Mutations in an antibody Fv against a MarR family regulator

The target was a bacterial MarR family transcriptional regulator: MSDQDMIVALHPDPAKQGTRVTKATYDSYRAALLQVIPAGADGVPFTALRELVLPHLPAGLSATTSPGWWTTTVKLDLEARGLIERVPGSKPQMVRRTAT

The starting Fv, with its heavy chain (HC) and light chain (LC) each numbered sequentially, was: VH: EVQLVQSGAEVKKPGSSVKVSCKASGGSFINYVSNWVRQAPGQGLEWMGGINLRAGIINYAQKFQGRVTITADESTSTAYMELSSLRSEDTAVYFCARRGLLGGGSMGIWGQGTMVTVSS VL: QSVLTQPPSASGTPGLRVTISCSGSSSNIGLMGVNWYQHLPGTAPKLLIHSDNKRASGVPDRFSGSKSGTSASLAISGLQSEDEADYYCAALDINTEHVVFGGGTKLTVL

Folding the sequences together gives this model.
């Protein structure tokens, strides 16, 4: 696996190193997460994302990867990049796409 | 109640640089995305770039890539925007604006603006 | 040239309703939250609407936002003379990760 096939998934804590992951798998989970995380103010529960992404993944990917780990890893990257956010004060954690 | 206080107006010659500061007053330093937006006379709002302080990510609008540098000093709760190789068309009011990363995350907190005039 | 498209001007009659449109693409308005800003010359822009349709704190309920596909709309009902201002839509673009603005709409109250 060459460095061209890898990406570093960021962590919201700047003191932590990112995680090197396969770019193809990262891209698939990113696309799925952005399909299921809404722009609307109320968002969706973080705990629901693992199940919500499954129908949006390429065939067989959920069987050959760990959806829980990948969903969390890519969700953290999207938060670090400011593309999704936690709804303020939400308990349980609700997530939505960033407005700007 | 956070307020953003920007440095004062500047008059600059073409080819020089300007560095505008934006200090958060009355608030603690927290994870923000600090954005810079300008408005030239008779023009609309134009995003220049932003710094995601929590992740250490800096994005620049392509128009300003290579001329703009955005930094932050966490100890003073101050963000900076430096624009180099100034031209007359860079005459504008420059605003800083912050978005919180923990939700409510729109640019709802703006500085008062800094007028930069570029003339020979 | 702005990434998001707004009409350059709009006008309305006091007490009536006006709408301001904003057109973008699937990578910004289609996928990301849309903001609306009011801008009076000599002042900082003021956030009116975020997350497509949520009013910012202190904004009167006569301001509302909506989104359909890649288009967004700001509506102002019960139009007042102090609503005369420039109005901007904005969103993140997921492909560039940049903030993109509309060109602005100058609203005149007649």
């Amino acid at each position: 696996m060459s460095d061209q096939d890898m990406i570093v998934a960021l962590h919201p804590d700047p003191a932590k190193q990112g995680t090197r992951v396969t770019k193809a798998t990262y891209d698939s989970y990113r696309a799925a997460l952005l399909q299921v995380i809404p722009a609307g103010a109320d968002g969706v529960p973080f705990t629901a994302l693992r199940e919500l992404v499954l129908p949006h993944l390429p065939a067989g990917l959920s069987a050959t990867t760990s959806p829980g780990w990948w969903t969390t890893t890519v969700k953290l990257d999207l938060e670090a990049r400011g593309l999704i956010e936690r709804v303020p004060g939400s308990k349980p954690q609700m997530v939505r796409r960033t407005a700007t | 109640e956070v307020q953003l206080v920007q440095s004062g107006a500047e008059v600059k010659k073409p080819g020089s640089s300007v560095k505008v500061s934006c200090k958060a007053s009355g608030g603690s330093f927290i994870n923000y995305v600090s954005n810079w937006v300008r408005q030239a006379p008779g023009q609309g709002l134009e995003w220049m770039g932003g710094i995601n302080l929590r992740a250490g990510i800096i994005n620049y609008a392509q128009k300003f890539q290579g001329r703009v540098t955005i930094t932050a000093d966490e100890s003073t709760s101050t963000a900076y925007m430096e624009l180099s190789s100034l031209r007359s068309e860079d005459t504008a009011v420059y605003f800083c604006a912050r978005r919180g990363l923990l939700g409510g995350g729109s640019m709802g907190i703006w500085g008062q603006g800094t007028m930069v005039t570029v003339s020979s | 040239q702005s990434v998001l498209t707004q009409p350059p001007s709009a006008s309305g009659t006091p007490g009536l309703r006006v709408t301001i449109s904003c057109s973008g693409s699937s990578s910004n308005i289609g996928l990301m939250g849309v903001n609306w800003y009011q801008h009076l010359p000599g002042t900082a822009p003021k956030l009116l609407i975020h997350s497509d349709n949520k009013r910012a704190s202190g904004v009167p309920d006569r301001f509302s936002g909506s989104k359909s596909g890649t288009s967004a709309s700001l509506a102002i009902s019960g139009l007042q003379s102090e609503d005369e201002a420039d109005y901007y839509c904005a969103a993140l673009d997921i492909n560039t990760e940049h903030v993109v603005f509309g060109g602005g709409t100058k609203l005149t109250v007649l």

All structures and binding changes were computed from predicted interfaces, and none was measured.

The first candidate, LC Asp52Asn in CDR-L2, made the modelled interaction much weaker. The aspartate had only grazed target Ala39, and with asparagine the complex could not be placed reliably. So faint a contact did not explain the loss, and the starting Fv remained the working design.

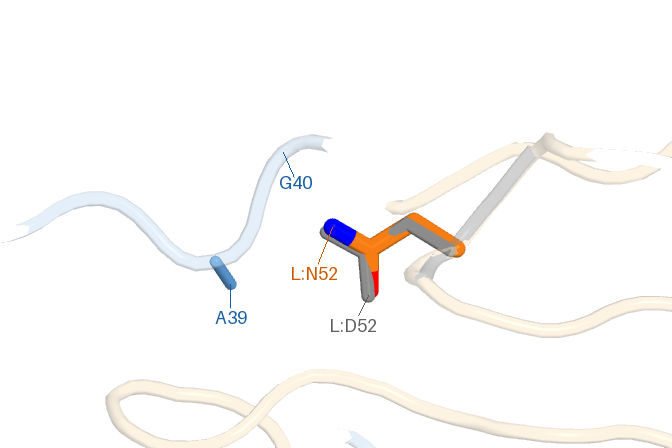
LC Asp52Asn near target Ala39 and Gly40, overlaid on the earlier pose, with the old side chain gray, the new one orange and target residues blue. Here and below, any dashes link polar atoms that lie close in one sampled model; the text goes by what most predictions agree on, which may be fewer bonds.

Combining HC Ser106Glu, LC Gly33Tyr and LC Asp52Ser also weakened the modelled interaction greatly. LC Gly33 in CDR-L1 had formed a backbone-to-backbone hydrogen bond with target Thr98, while the other two residues scarcely reached the target. A tyrosine may have crowded that close approach, but no dependable pose emerged to show it.

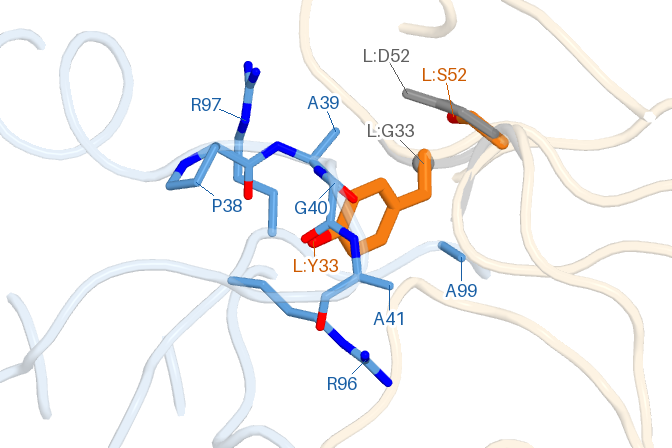
LC Gly33Tyr and Asp52Ser overlaid on the earlier pose, near target Pro38 to Ala41, Arg96, Arg97 and Ala99.

With LC Asn35Val alone, the modelled interaction became far weaker. This CDR-L1 asparagine had rested against target Ala99 and Thr100 and hydrogen-bonded to the latter. Valine's side chain cannot make that bond, which probably contributed to the lack of a well-defined complex.

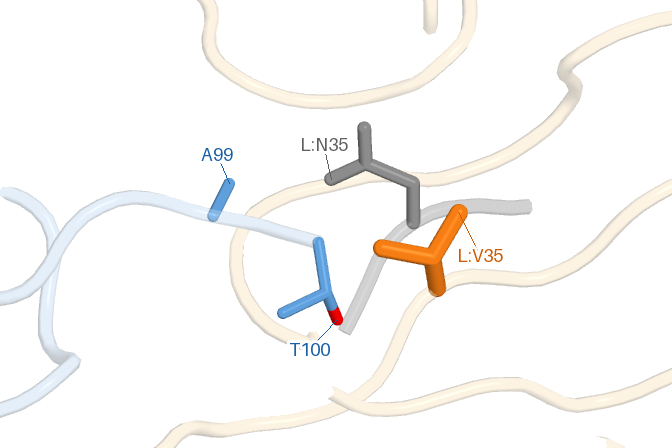
LC Asn35Val beside target Ala99 and Thr100.

HC Asn52Tyr, LC Val34Met and LC Asp52Asn together gave a much weaker modelled interaction. HC Asn52 in CDR-H2 had hydrogen-bonded to the backbone of target Ala80, whereas both LC residues were peripheral. The new pose was uncertain. Because LC Asp52Asn had been damaging alone, the other mutations could not be judged.

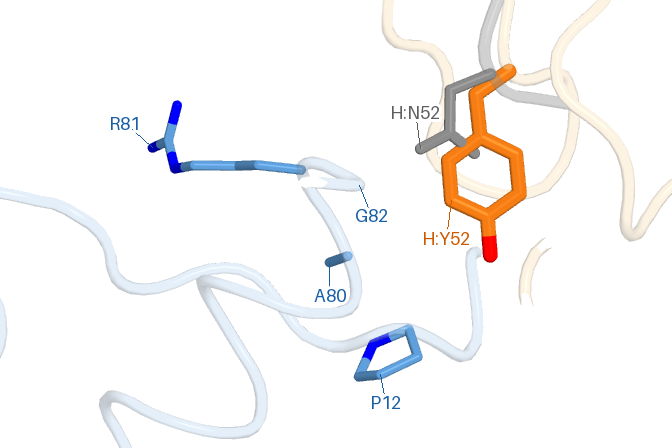
HC Asn52Tyr overlaid on the earlier pose, near target Pro12, Ala80, Arg81 and Gly82.

The next candidate carried HC Ala55Tyr, HC Met107Thr and LC Met32Ser, and its modelled interaction was weaker. LC Met32 had lain against target Leu83, Arg97 and Thr98, while the HC residues had only brushed target Ala80 and Thr100, respectively. Serine would offer much less nonpolar surface than methionine, though the cause stayed open without a trustworthy pose.

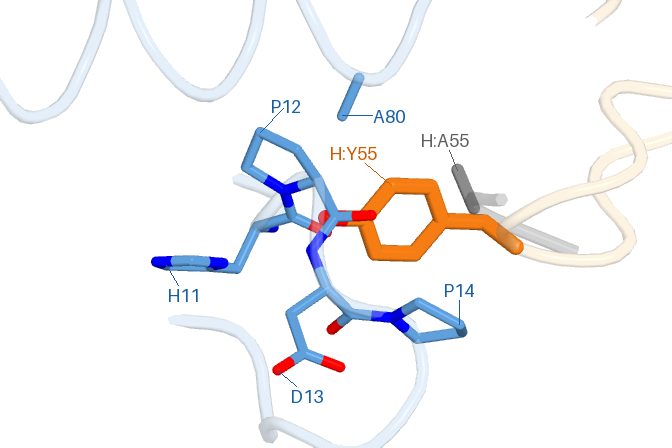
HC Ala55Tyr overlaid on the earlier pose, near target His11 to Pro14 and Ala80.

HC Arg54Ile in CDR-H2 sharply weakened the modelled interaction. Arginine had leaned on target Pro12, and the isoleucine candidate found no convincing placement. That target loop may have needed the reach or hydrogen-bond donors that a short, branched hydrocarbon lacks.

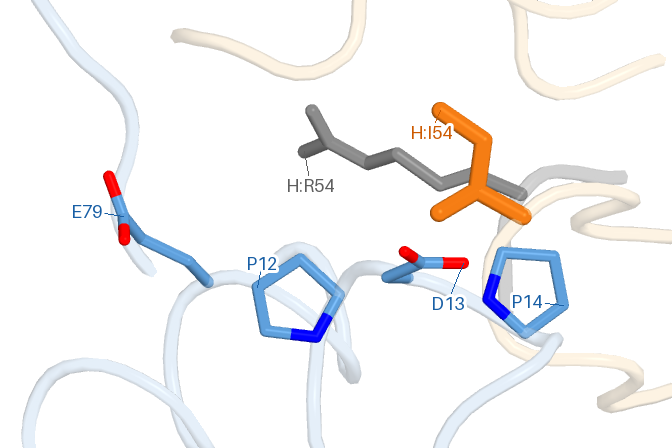
HC Arg54Ile overlaid on the earlier pose, near target Pro12, Asp13, Pro14 and Glu79.

Pairing HC Gly103Ser with LC Ser51Val made the modelled interaction stronger. In CDR-L2, serine had contacted only target Ala41, whereas valine also reached Arg96 and Ala99, plausibly filling the space with nonpolar surface. HC residue 103 stayed marginal, but neighbouring HC Leu102 gained contact with target Glu79 and a backbone hydrogen bond with Arg86. Either mutation could have been responsible, and both entered the working design.

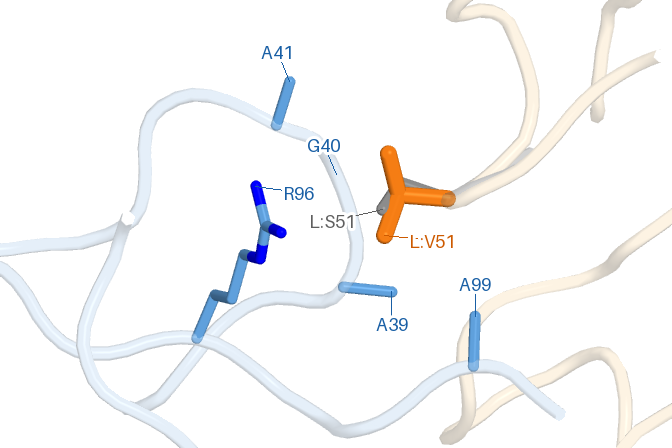
LC Ser51Val among target Ala39, Gly40, Ala41, Arg96 and Ala99.

On that background, LC Lys54Ile with LC Ile94Leu weakened the modelled interaction. Both positions kept their target partners, Ala41 for the first and Leu34 and Leu83 for the second, so their own contacts offered no explanation. The cost may have been indirect, since LC Val51 shifted from target Ala41 and Ala99 toward Gly40.

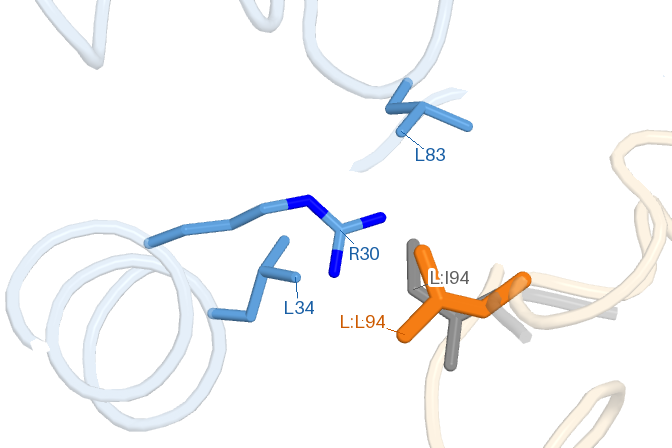
LC Ile94Leu beside target Arg30, Leu34 and Leu83.

HC Leu101Tyr, LC Val34Tyr and LC Asn35Tyr left the modelled interaction far weaker, with no reliable arrangement of the complex. The first two positions had made only glancing contacts, but LC Asn35 had been bonded to the backbone of target Thr100. Losing the asparagine was again a plausible cause, as was crowding by the aromatic rings.

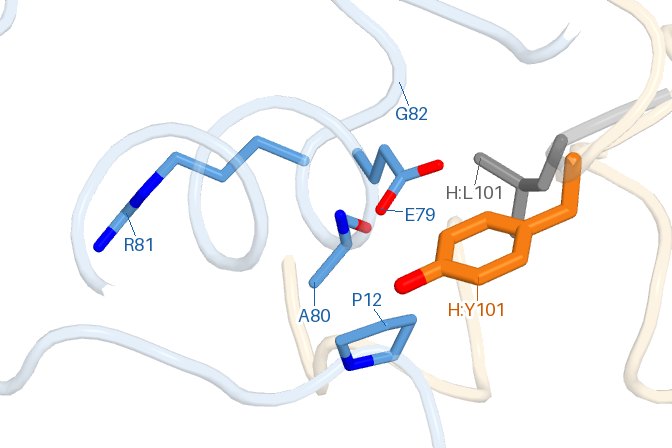
HC Leu101Tyr overlaid on the earlier pose, near target Pro12 and Glu79 to Gly82.

After HC Arg99Lys in CDR-H3, the modelled interaction grew stronger. Arginine had hydrogen-bonded to the backbone of target Gly82 and contacted Thr98 and Thr100. Lysine kept both threonine contacts, formed a salt bridge with target Glu85, and lay against Ala99 while bonding to its backbone. HC Ser106 and Met107 also gained hydrogen bonds to the backbone of target Thr100. The smaller charged group apparently fitted better between the glutamate and the end of the target chain, and it joined the working design.

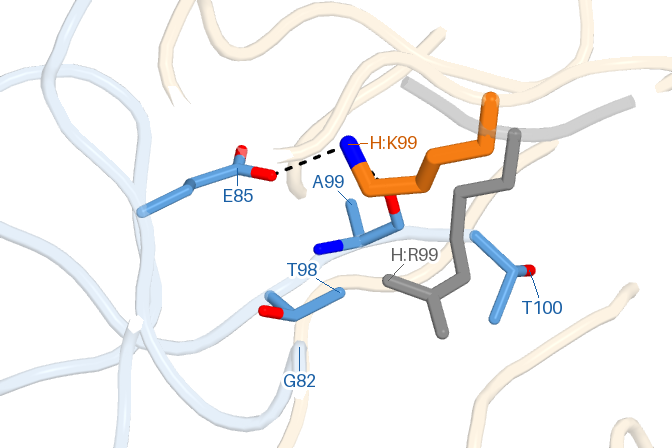
HC Arg99Lys with target Gly82, Glu85, Thr98, Ala99 and Thr100.

HC Leu102Glu, in the same loop, produced a much weaker modelled interaction. Leucine had nestled against target Pro12 and Glu79, whereas glutamate held no lasting contact. Lost nonpolar packing and repulsion from Glu79 were both likely contributors. HC Ile30 and Arg54 also lost their packing against target Pro14 and Pro12, respectively.

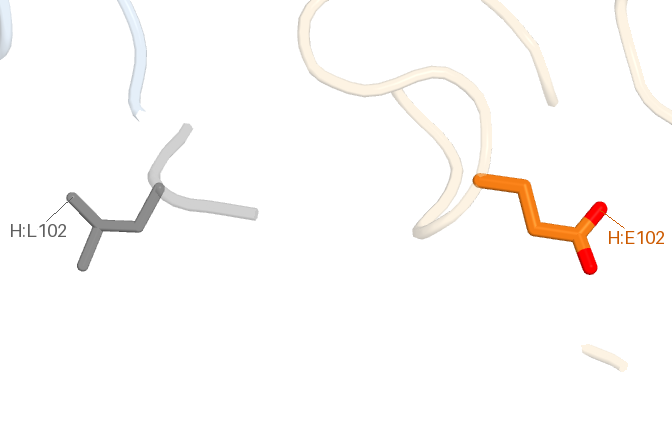
HC Leu102Glu, with the old binder overlaid on the new pose and no target residue near enough to draw.

The candidate with LC Leu31Asp in CDR-L1 showed a far weaker modelled interaction. Aspartate preserved the backbone hydrogen bond to target Arg97 and replaced leucine's packing there with a salt bridge. Elsewhere, however, HC Lys99 lost its salt bridge with target Glu85 and its contact with Thr98. The new charge pair seemingly could not repay what was given up.

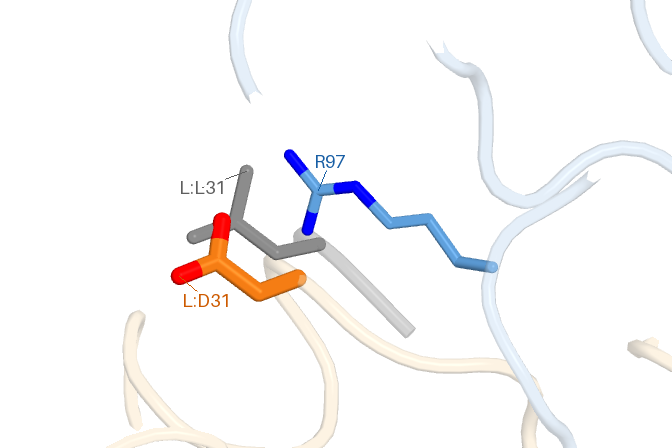
LC Leu31Asp beside target Arg97.

When HC Arg54Gln, Gly105Leu and Ser106His were introduced together, the modelled interaction weakened greatly. In the working design, HC Arg54 had hydrogen-bonded to the backbone of target His11, Pro12 and Lys16, and glutamine retained only the Pro12 bond. HC Leu105 found no stable partner. HC His106 bonded to target Glu85 and the Ala99 backbone while HC Lys99 lost its hold on Ala99, suggesting competition. These effects could not be separated.

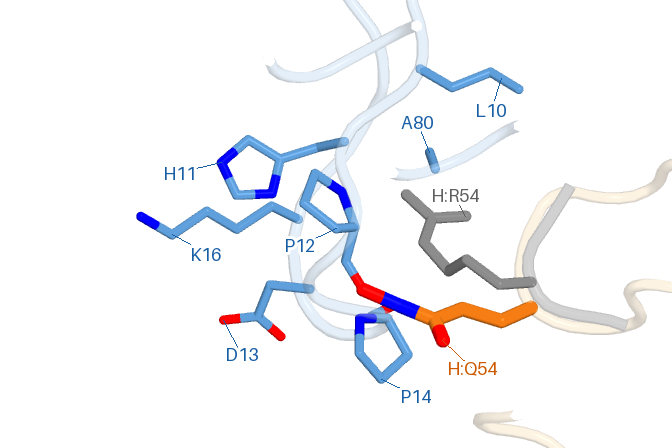
HC Arg54Gln near target Leu10 to Pro14, Lys16 and Ala80.

LC Val51Leu made the modelled interaction weaker. Leucine still met target Arg96 and Ala99 but no longer Ala41, and HC Lys99 lost its salt bridge with target Glu85. Taken with the earlier serine, this suggested that the site preferred valine's compact shape over simply more hydrophobic bulk.

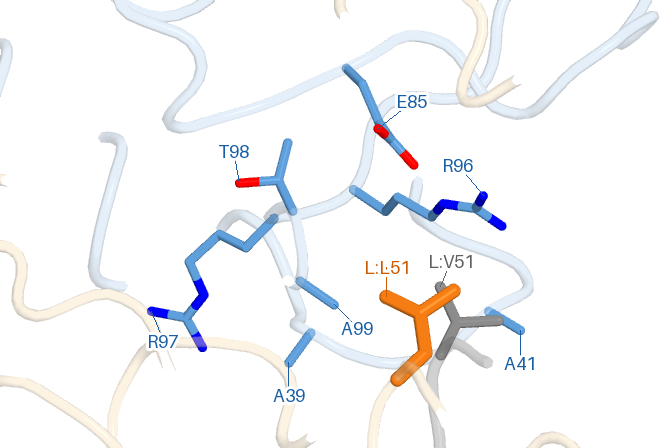
LC Val51Leu among target Ala39, Ala41, Glu85 and Arg96 to Ala99.

HC Ala55Phe plus LC Asp52Tyr led to a much weaker modelled interaction. The alanine had skimmed target Leu10, Ala80 and Arg81, and the aspartate had skimmed Ala39 and Gly40. Either site may have lacked room for a ring, but the resulting pose was too uncertain to tell.

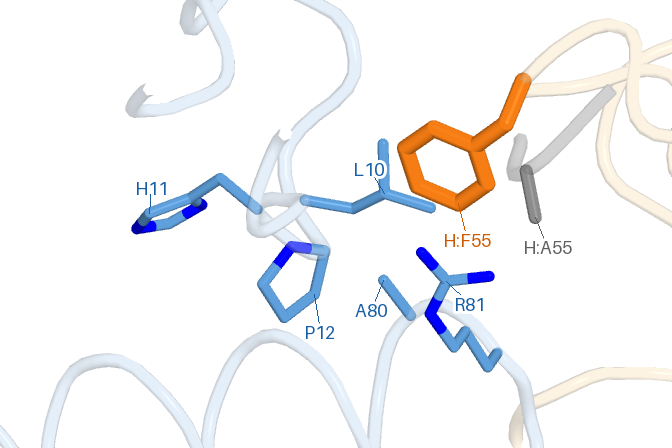
HC Ala55Phe near target Leu10, His11, Pro12, Ala80 and Arg81.

With HC Phe29Ile, HC Leu101Ile and LC Ala56Pro, the modelled interaction became stronger. HC Leu101 had hovered near target Glu79, Ala80, Gly82 and Glu85, whereas isoleucine settled onto the helical Ala80. HC Ile57 also gained contact with target Arg81. The other two mutated positions had no persistent target contact before or after, but could have influenced loop shape, so the credit could not be assigned. All three were carried into the working design.

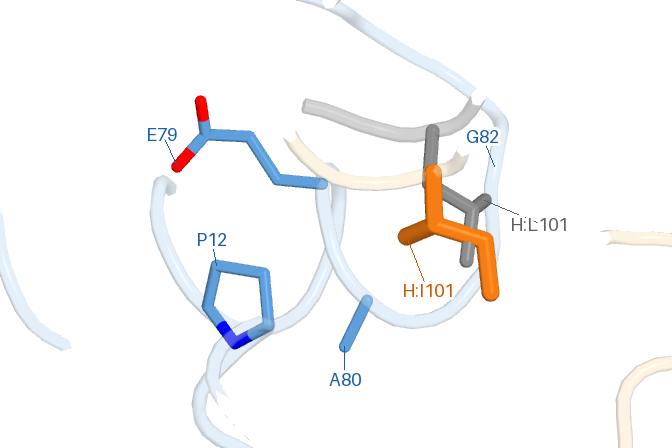
HC Leu101Ile beside target Pro12, Glu79, Ala80 and Gly82.

HC Ala55Ile combined with LC Glu97Ile left the modelled interaction far weaker. HC residue 55 moved from target Arg81 to Ala80, and LC residue 97 in CDR-L3 largely withdrew from target Leu83. HC Ile101 and Ile57 lost their contacts with target Ala80 and Arg81, perhaps displaced by the larger side chain at HC position 55, although neither mutation was tested alone.

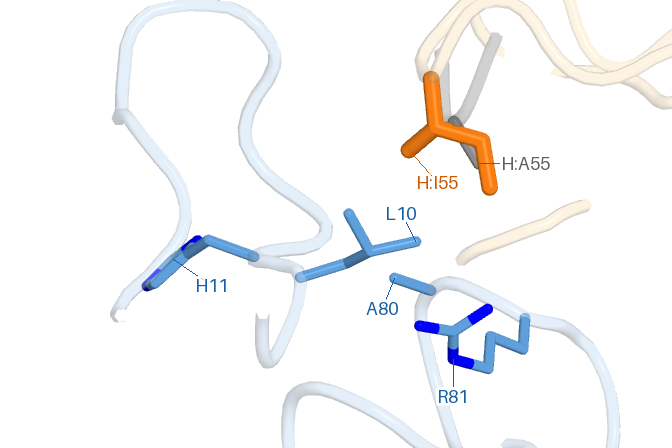
HC Ala55Ile near target Leu10, His11, Ala80 and Arg81, with the old binder overlaid on the new pose.

The best design overall carried HC Phe29Ile, Arg99Lys, Leu101Ile and Gly103Ser with LC Ser51Val and Ala56Pro. Its interface was confidently predicted, and its modelled interaction was much stronger than that of the starting Fv.

Its sequence was: VH: EVQLVQSGAEVKKPGSSVKVSCKASGGSIINYVSNWVRQAPGQGLEWMGGINLRAGIINYAQKFQGRVTITADESTSTAYMELSSLRSEDTAVYFCARKGILSGGSMGIWGQGTMVTVSS VL: QSVLTQPPSASGTPGLRVTISCSGSSSNIGLMGVNWYQHLPGTAPKLLIHVDNKRPSGVPDRFSGSKSGTSASLAISGLQSEDEADYYCAALDINTEHVVFGGGTKLTVL

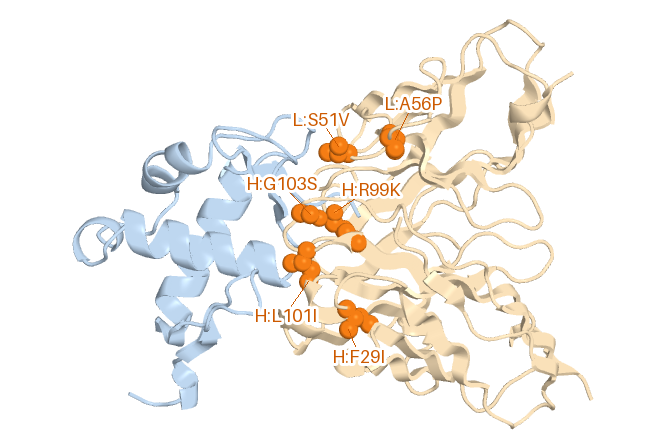
The whole final complex, with the target pale blue, the binder pale orange and side chains that differ from the start as orange spheres.

The predictions favored a binder that held the end of the target sequence, Arg97 to Thr100, largely by its backbone. LC Leu31, LC Gly33 and HC Met107 supplied main-chain hydrogen bonds, LC Asn35 supplied a small polar side chain, and lysine at HC position 99 linked this segment to target Glu85. Around those bonds the preferred packing was mostly nonpolar and closely fitted: valine at LC position 51 between target Ala41, Arg96 and Ala99, with LC Met32, Leu92 and Val99 along the terminal stretch. LC Ile94 and Glu97 covered target Leu83.

On the rest of the site, the predictions favored a long hydrogen-bond donor, HC Arg54, for the target loop from His11 to Lys16, with hydrophobic HC Leu102 and Ile30 against its prolines. Target Ala80 and Arg81 were best served by a hydrogen bond from HC Asn52, a small HC Ala55 and aliphatic HC Ile57 and Ile101.

The predictions disfavored acidic replacements for HC Leu102 or LC Leu31, even with a new salt bridge, as well as branched hydrocarbons in place of HC Arg54 or LC Asn35 and leucine at LC position 51. Every candidate that enlarged HC Ala55 or introduced an aromatic ring had a weaker modelled interaction, though always alongside other mutations. So did every candidate that replaced LC Asp52, a residue that hardly met the target.